The target was a DUF4351 domain-containing protein from Planctomycetia.

Target sequence, possibly a single domain: MLESPLIDELVMEKYGDLLTEKTRQAACETAQRAIRTVLETRFGEVPRDLVEEIESVELDDQLQTLTRTAAACPDLDAFRRAVARS

Starting nanobody sequence, numbered sequentially like the target: QVQLQESGGGLVQAGGSLRLSCAASGSIYSIIRVDWDRQAPGKQRELVATILSSGFTDYADSVKGRFTISRDNAKNTVYLQMNSLKPEDTAVYYCNAIIRLPGGRIQRYWGQGTQVTVSS

Folding the sequences together gives this model.
Amino acid sequence: MLESPLIDELVMEKYGDLLTEKTRQAACETAQRAIRTVLETRFGEVPRDLVEEIESVELDDQLQTLTRTAAACPDLDAFRRAVARS
Amino acid sequence: QVQLQESGGGLVQAGGSLRLSCAASGSIYSIIRVDWDRQAPGKQRELVATILSSGFTDYADSVKGRFTISRDNAKNTVYLQMNSLKPEDTAVYYCNAIIRLPGGRIQRYWGQGTQVTVSS
Repeated sequence: MLESPLIDELVMEKYGDLLTEKTRQAACETAQRAIRTVLETRFGEVPRDLVEEIESVELDDQLQTLTRTAAACPDLDAFRRAVARS
Repeated sequence: QVQLQESGGGLVQAGGSLRLSCAASGSIYSIIRVDWDRQAPGKQRELVATILSSGFTDYADSVKGRFTISRDNAKNTVYLQMNSLKPEDTAVYYCNAIIRLPGGRIQRYWGQGTQVTVSS
């Protein structure tokens, strides 16, 4: 049986790319859920359209900003304004 | 599978009006967000207007009071009404949308752009 260092490199690179994307997706979903939990704690039930809008935010920097906003905003309209500006 | 098509651009004199359309076609469960961006030659791309699924809207300061974004859910179409146009509004206008597909995936789609030219 022949071993090839080039095949091993290609498999590891491809596998690493898949793990990176799954890790990014999991972190994104966790951040979105945390934002929803904070809003629900502060303001009660979060409207379904706002949940969908939160789910549409995937960039880490935007999610960090929205997490801070969720904790500090005076009302849900202020939070929606931050989503629109993302 | 999903396509965005802009229309309504053209040449107009300063002070005039244009209405841009962004029509979404294909397999769509819901449209979560639509943005209009613009880019003038030699300048950075600029967010002009946003409409969220809730109907909430936001605008760049440079267009506030002159531009209005709206949507027709039955046609999966978003409009940008541009009034009191100025030469500095000259740019290629792009729509982009965040769309939930059947099956639950969320993806962003872009149109090809439509030219708006405002003459003095």

Every structure and binding outcome described here was predicted by computation, and none was measured.

The first candidate changed the nanobody's isoleucine 32 to leucine in CDR1 and serine 53 to alanine in CDR2. Ile32 had rested against the target's Glu52, Glu53 and Ser56, while Ser53 had hydrogen-bonded to target Glu53 through both backbone and side chain. The candidate was predicted to bind far more weakly than the starting design, which remained the running best. No reliable binding arrangement emerged. Losing the hydroxyl or reshaping the hydrophobic side chain could each have been responsible.

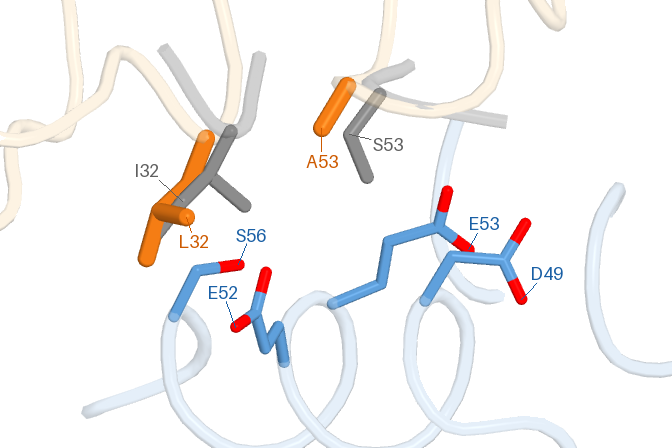
Isoleucine 32 to leucine and serine 53 to alanine, with old side chains gray, new ones orange, and target residues, including Glu52, Glu53 and Ser56, blue. Throughout, dashed lines are the polar contacts of just the one model drawn; the discussion ignores those that don't recur across predictions.

Next came arginine 33 to tyrosine in CDR1, with leucine 52 to tyrosine in CDR2. Arg33 had hydrogen-bonded to the backbone of the target's Val83, Ala84 and Ser86, and Leu52 had nestled against target Glu53, Val83 and Ala84. The pair was predicted to destabilize the complex severely, and the nanobody could not be placed with confidence. Arginine can donate hydrogen bonds to several carbonyls at a helix end, a job that tyrosine's single hydroxyl probably could not take over.

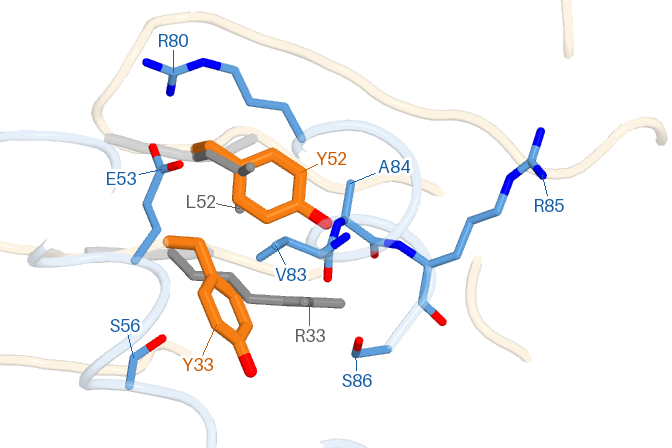
Arginine 33 to tyrosine and leucine 52 to tyrosine, overlaid on the earlier complex near target Glu53, Val83 and Ala84.

The third candidate combined arginine 33 to tyrosine with phenylalanine 56 to glutamine in CDR2. Arg33 had held the target's C-terminal backbone, and Phe56 had lain across target Arg80, Arg81 and Ala84. This candidate was far inferior by the score, with no dependable interface. Lost hydrogen bonds, lost nonpolar surface or both may have contributed.

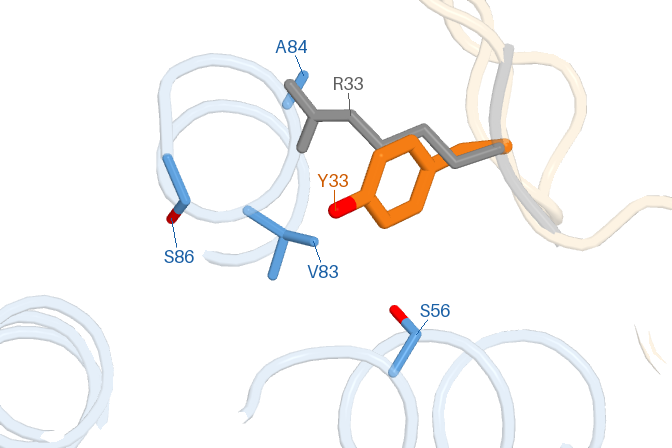
Arginine 33 to tyrosine, overlaid on the earlier complex beside target Val83, Ala84 and Ser86.

Leucine 52 to tyrosine was then tried alone, replacing the side chain that met the target's Glu53, Val83 and Ala84. It was predicted to be strongly deleterious. This mutation was enough by itself to leave the binding geometry uncertain, suggesting that the space between the two target helices could not accommodate a long, polar-tipped ring.

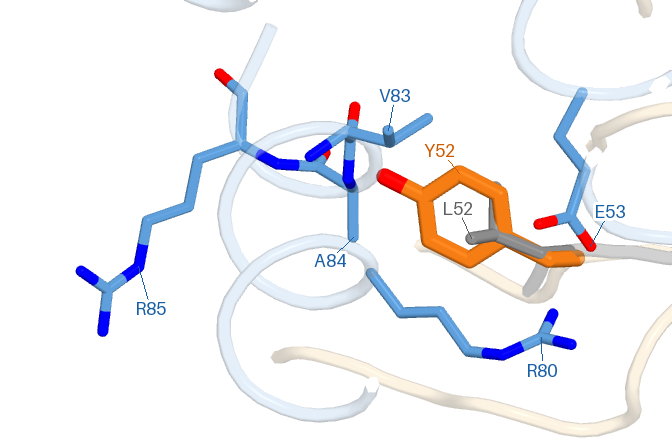
Leucine 52 to tyrosine, superimposed on the earlier complex near target Glu53, Arg80, Val83 and Ala84.

In CDR3, the fifth candidate changed arginine 100 to serine. Arg100 had formed salt bridges with the target's Glu52 and Glu55. Binding was predicted to be much weaker, and no convincing complex was found. A short, neutral serine presumably offered this acidic patch neither an opposite charge nor enough reach to make other contacts.

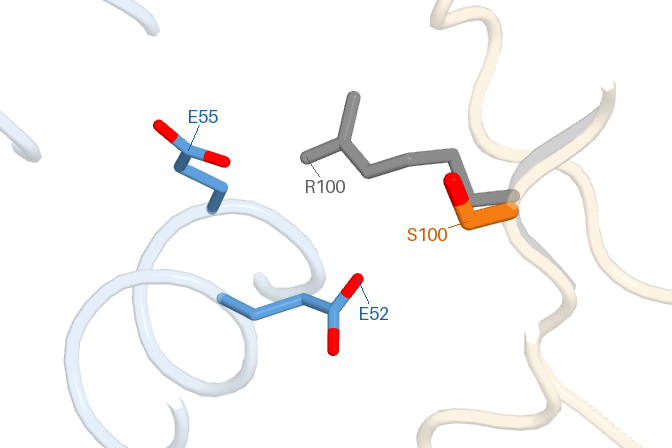
Arginine 100 to serine, overlaid on the earlier complex beside target Glu52 and Glu55.

The sixth candidate changed isoleucine 32 to valine, at the CDR1 contact with the target's Glu52, Glu53 and Ser56. By the score it was far inferior to the running best, and its placement was unresolved. Valine is just one carbon smaller, so the fit against this helix may have depended on isoleucine's exact shape.

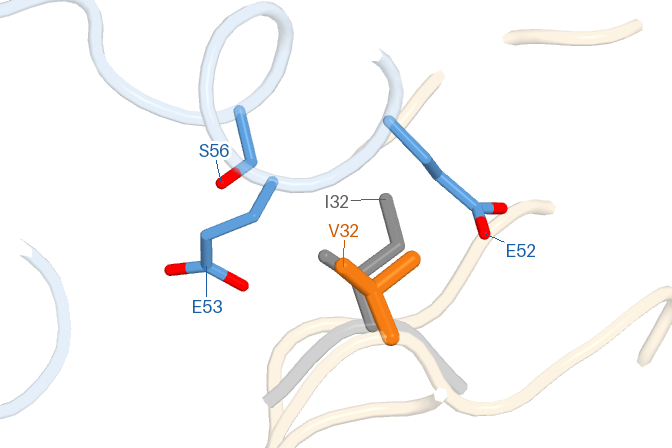
Isoleucine 32 to valine, with target Glu52, Glu53 and Ser56.

Two CDR2 neighbors changed next, serine 53 to arginine and serine 54 to valine. Both serines had hydrogen-bonded to the target's Glu53, and Ser54 also to target Arg80. The mutations were predicted to destabilize the complex greatly, leaving no trustworthy contacts to inspect. Arginine might seem a natural partner for glutamate, but the two small hydroxyls and their backbone probably formed a cradle that opposite charge could not replace.

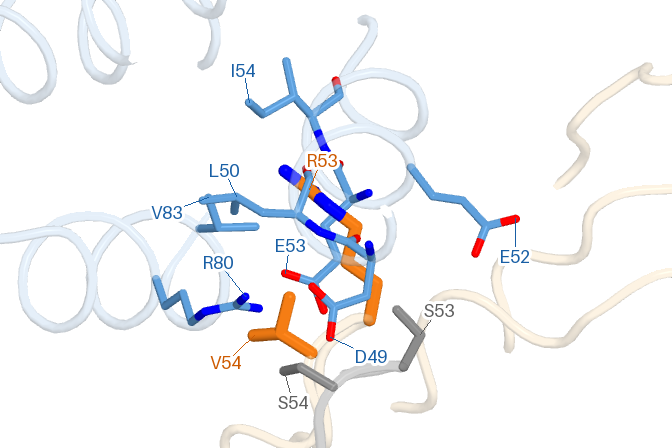
Serine 53 to arginine and serine 54 to valine, superimposed on the earlier complex around target Glu53 and Arg80.

The eighth candidate carried isoleucine 32 to aspartate and, in CDR3, isoleucine 98 to histidine. Both isoleucines had touched the target's Ser56, with Ile32 also meeting target Glu52 and Glu53. The combination was predicted to be highly deleterious and gave no well-defined complex. Aspartate beside two glutamates plausibly caused repulsion, although the histidine's share could not be separated.

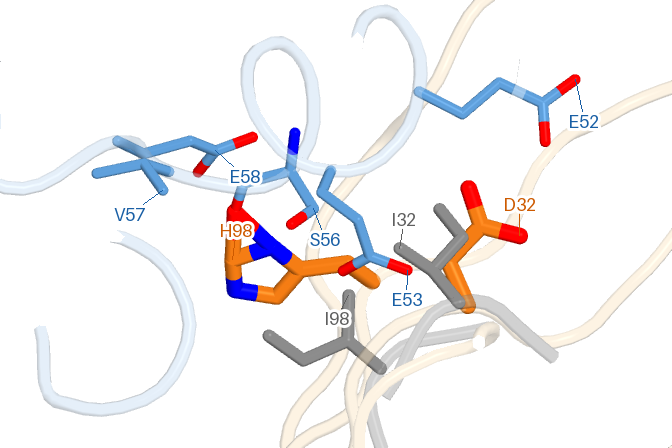
Isoleucine 32 to aspartate and isoleucine 98 to histidine, with target Glu52, Glu53, Ser56 and Glu58.

Arginine 100 to tyrosine followed, replacing the salt-bridge partner of the target's Glu52 and Glu55. This candidate was predicted to bind far more weakly. Its orientation on the target was uncertain, and in this sequence background a neutral ring apparently could not make up for the lost charge pairing.

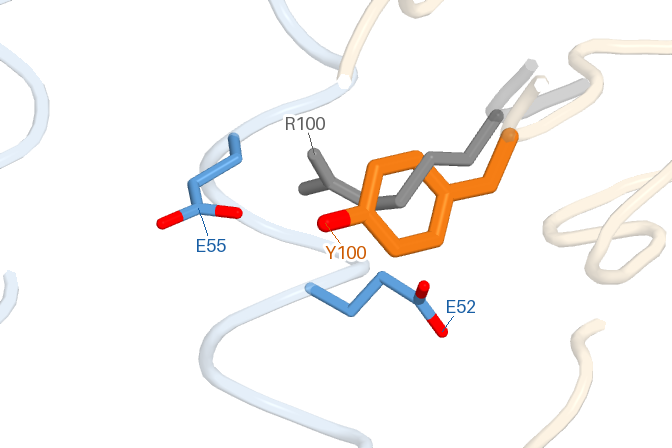
Arginine 100 to tyrosine, overlaid on the earlier complex near target Glu52 and Glu55.

The tenth candidate joined arginine 33 to tyrosine with arginine 100 to glycine. The first arginine had engaged the target's C-terminal backbone, and the second its Glu52 and Glu55. The result was greatly inferior by the score. No credible interface appeared, perhaps because polar anchors on two separate parts of the target were removed together.

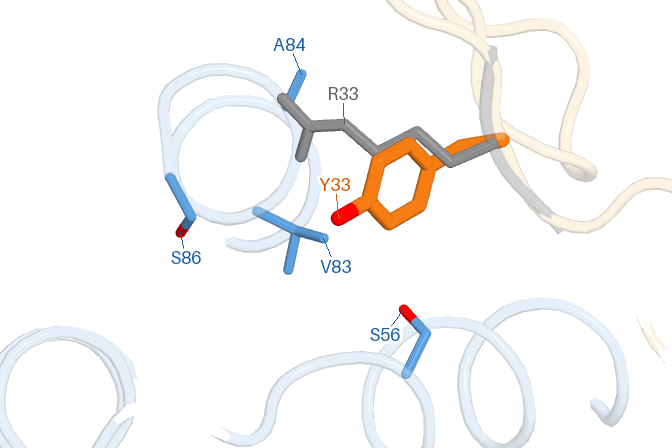
Arginine 33 to tyrosine, superimposed on the earlier complex with target Ser56, Val83, Ala84 and Ser86.

Back in CDR2 came leucine 52 to arginine and serine 54 to asparagine. Leu52 had sat against the target's Glu53, Val83 and Ala84, and Ser54 had linked target Glu53 and Arg80. A large destabilization was predicted, without a settled binding mode. Arginine may have been too long and charged for a partly nonpolar site, and asparagine may have disturbed the serine's hydrogen-bond geometry.

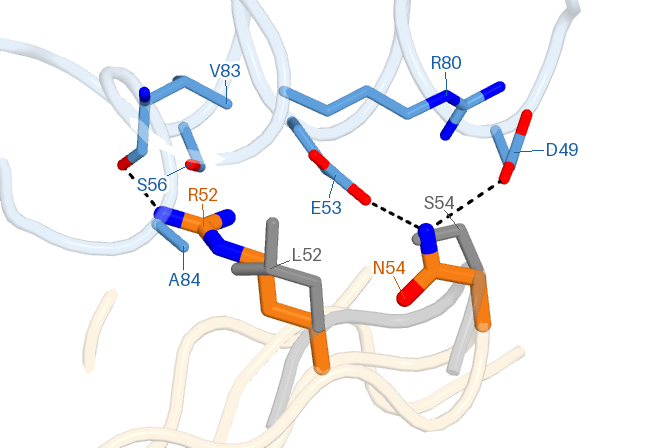
Leucine 52 to arginine and serine 54 to asparagine, with target Glu53, Arg80, Val83 and Ala84.

The twelfth candidate changed tyrosine 29 to arginine in CDR1 and arginine 105 to proline in CDR3. Neither original residue had touched the target consistently. The candidate was predicted to bind more tightly and became the running best, carrying both mutations forward. Pro105 made no persistent contact, and Arg29 lay near the target's similarly charged Arg48, so the contacts did not explain the gain. Proline may have stiffened its loop, but neither mutation was tested alone.

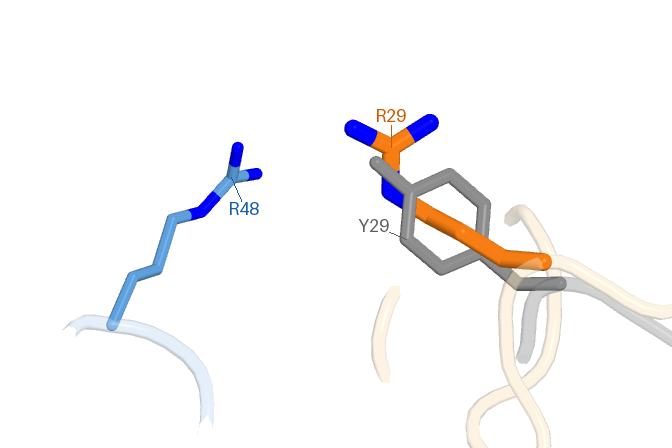
Tyrosine 29 to arginine, with target Arg48.

On that background came isoleucine 98 to alanine, at a CDR3 position that had leaned on the target's Ser56. The mutation was predicted to be beneficial and joined the running best. Ala98 only grazed target Ser56, but contacts shifted elsewhere. The nanobody's Thr50 gained a hydrogen bond to the backbone of target Ala84, its Leu52 traded target Val83 for Arg80, and its Ser30 lost a hydrogen bond to target Glu52. Removing bulk may have let the loops settle more comfortably.

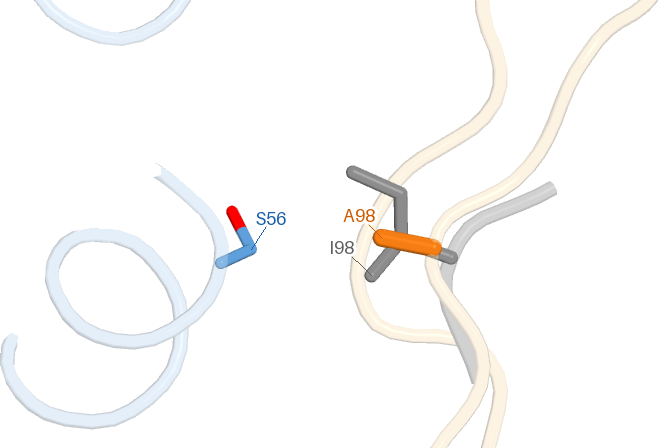
Isoleucine 98 to alanine, with target Ser56.

The next candidate changed leucine 52 to phenylalanine and serine 53 to threonine. In the running best, Leu52 had touched the target's Glu53, Arg80 and Ala84, and Ser53 had hydrogen-bonded to that same glutamate. Much weaker binding was predicted, and neither mutation was kept. Phe52 reached target Glu53, Val83 and Ala84, but Thr53 made no lasting contact, and the nanobody's Ser54 lost its backbone hydrogen bond to target Glu53. Extra bulk at either position probably pried the serine loop away from the glutamate.

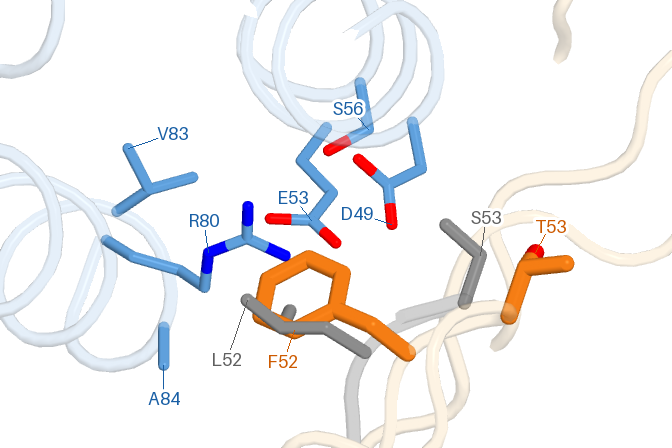
Leucine 52 to phenylalanine and serine 53 to threonine, with target Glu53, Arg80, Val83 and Ala84.

Serine 53 to lysine was then paired with phenylalanine 56 to lysine. The serine had bonded to the target's Glu53, and the ring had covered target Arg80, Arg81 and Ala84. The pair was far inferior by the score, so the running best stood. Lys53 kept the backbone hydrogen bond and formed a salt bridge with target Glu52, while Lys56 formed one with target Asp77. However, the serine hydroxyl was gone, and Lys56 sat near the target's positive Arg81. Those costs may have outweighed the new salt bridges.

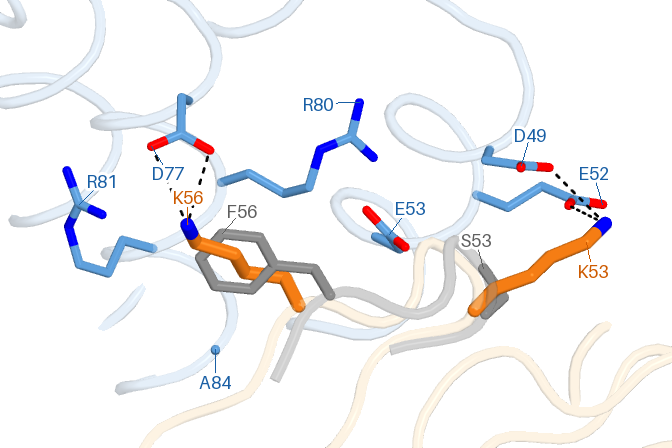
Serine 53 to lysine and phenylalanine 56 to lysine, with target Glu52, Glu53, Asp77 and Arg81.

Another candidate combined phenylalanine 56 to valine with arginine 100 to tyrosine. Phe56 had contacted the target's Arg80, Arg81 and Ala84, and Arg100 had paired with target Glu52 and Glu55. Together the mutations were predicted to stabilize the complex, giving a new running best. Val56 touched only target Arg80, while Tyr100 lay against target Glu52 and hydrogen-bonded to Glu55. Among other shifts, the nanobody's Leu52 returned to target Val83, and its Asp58 gained contact with target Ala84. Since Tyr100 alone had been strongly disfavored in the starting design, its acceptance here probably depended on Val56, the previously retained mutations or both.

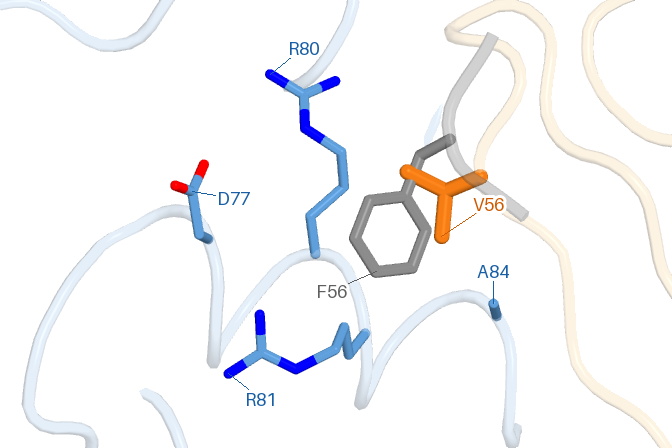
Phenylalanine 56 to valine, with target Asp77, Arg80, Arg81 and Ala84.

That candidate was the overall best, carrying Arg29, Val56, Ala98, Tyr100 and Pro105. It had a confidently modelled interface and was predicted to bind far more tightly than the starting design.

Its sequence was: QVQLQESGGGLVQAGGSLRLSCAASGSIRSIIRVDWDRQAPGKQRELVATILSSGVTDYADSVKGRFTISRDNAKNTVYLQMNSLKPEDTAVYYCNAAIYLPGGPIQRYWGQGTQVTVSS

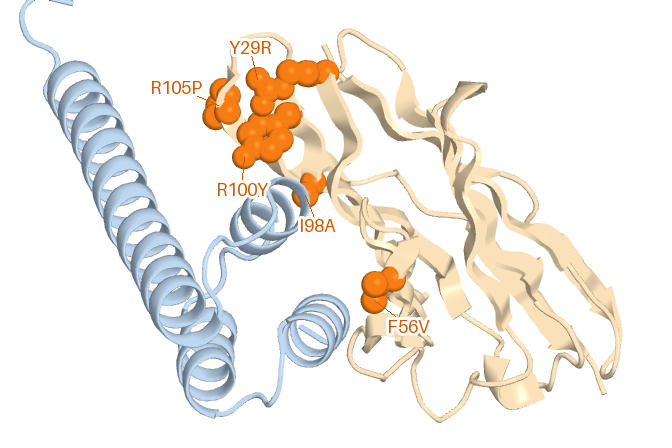
The whole final complex, with the target pale blue, the nanobody pale orange and the side chains that differ from the start as orange spheres.

Taken together, the predictions favored a binder that held the target's Glu53 with small hydrogen-bonding side chains, Ser53 and Ser54, and met the target's C-terminal backbone with Arg33, although that arginine was never mutated alone. They favored medium-sized aliphatic residues alongside, with Ile32 against target Glu52 and Glu53, and Leu52 against target Glu53, Val83 and Ala84. The nanobody's Asp58 kept its salt bridge to target Arg85, and its Ile106 stayed against target Glu55 and Ser56, but neither was tested.

There was more freedom elsewhere in the binder. The predictions preferred a small alanine at 98 and accepted a compact valine at 56 together with tyrosine at 100. Position 100 appeared to need a side chain long enough to reach the target's Glu52 and Glu55, either arginine or, in a suitable background, tyrosine. Arg29 and Pro105 were favored as a pair, for reasons the contacts left open. The predictions disfavored reshaping Ile32, enlarging Leu52 or shortening residue 100, and they went against every candidate that replaced Ser53 or Ser54, even one that gained salt bridges in exchange.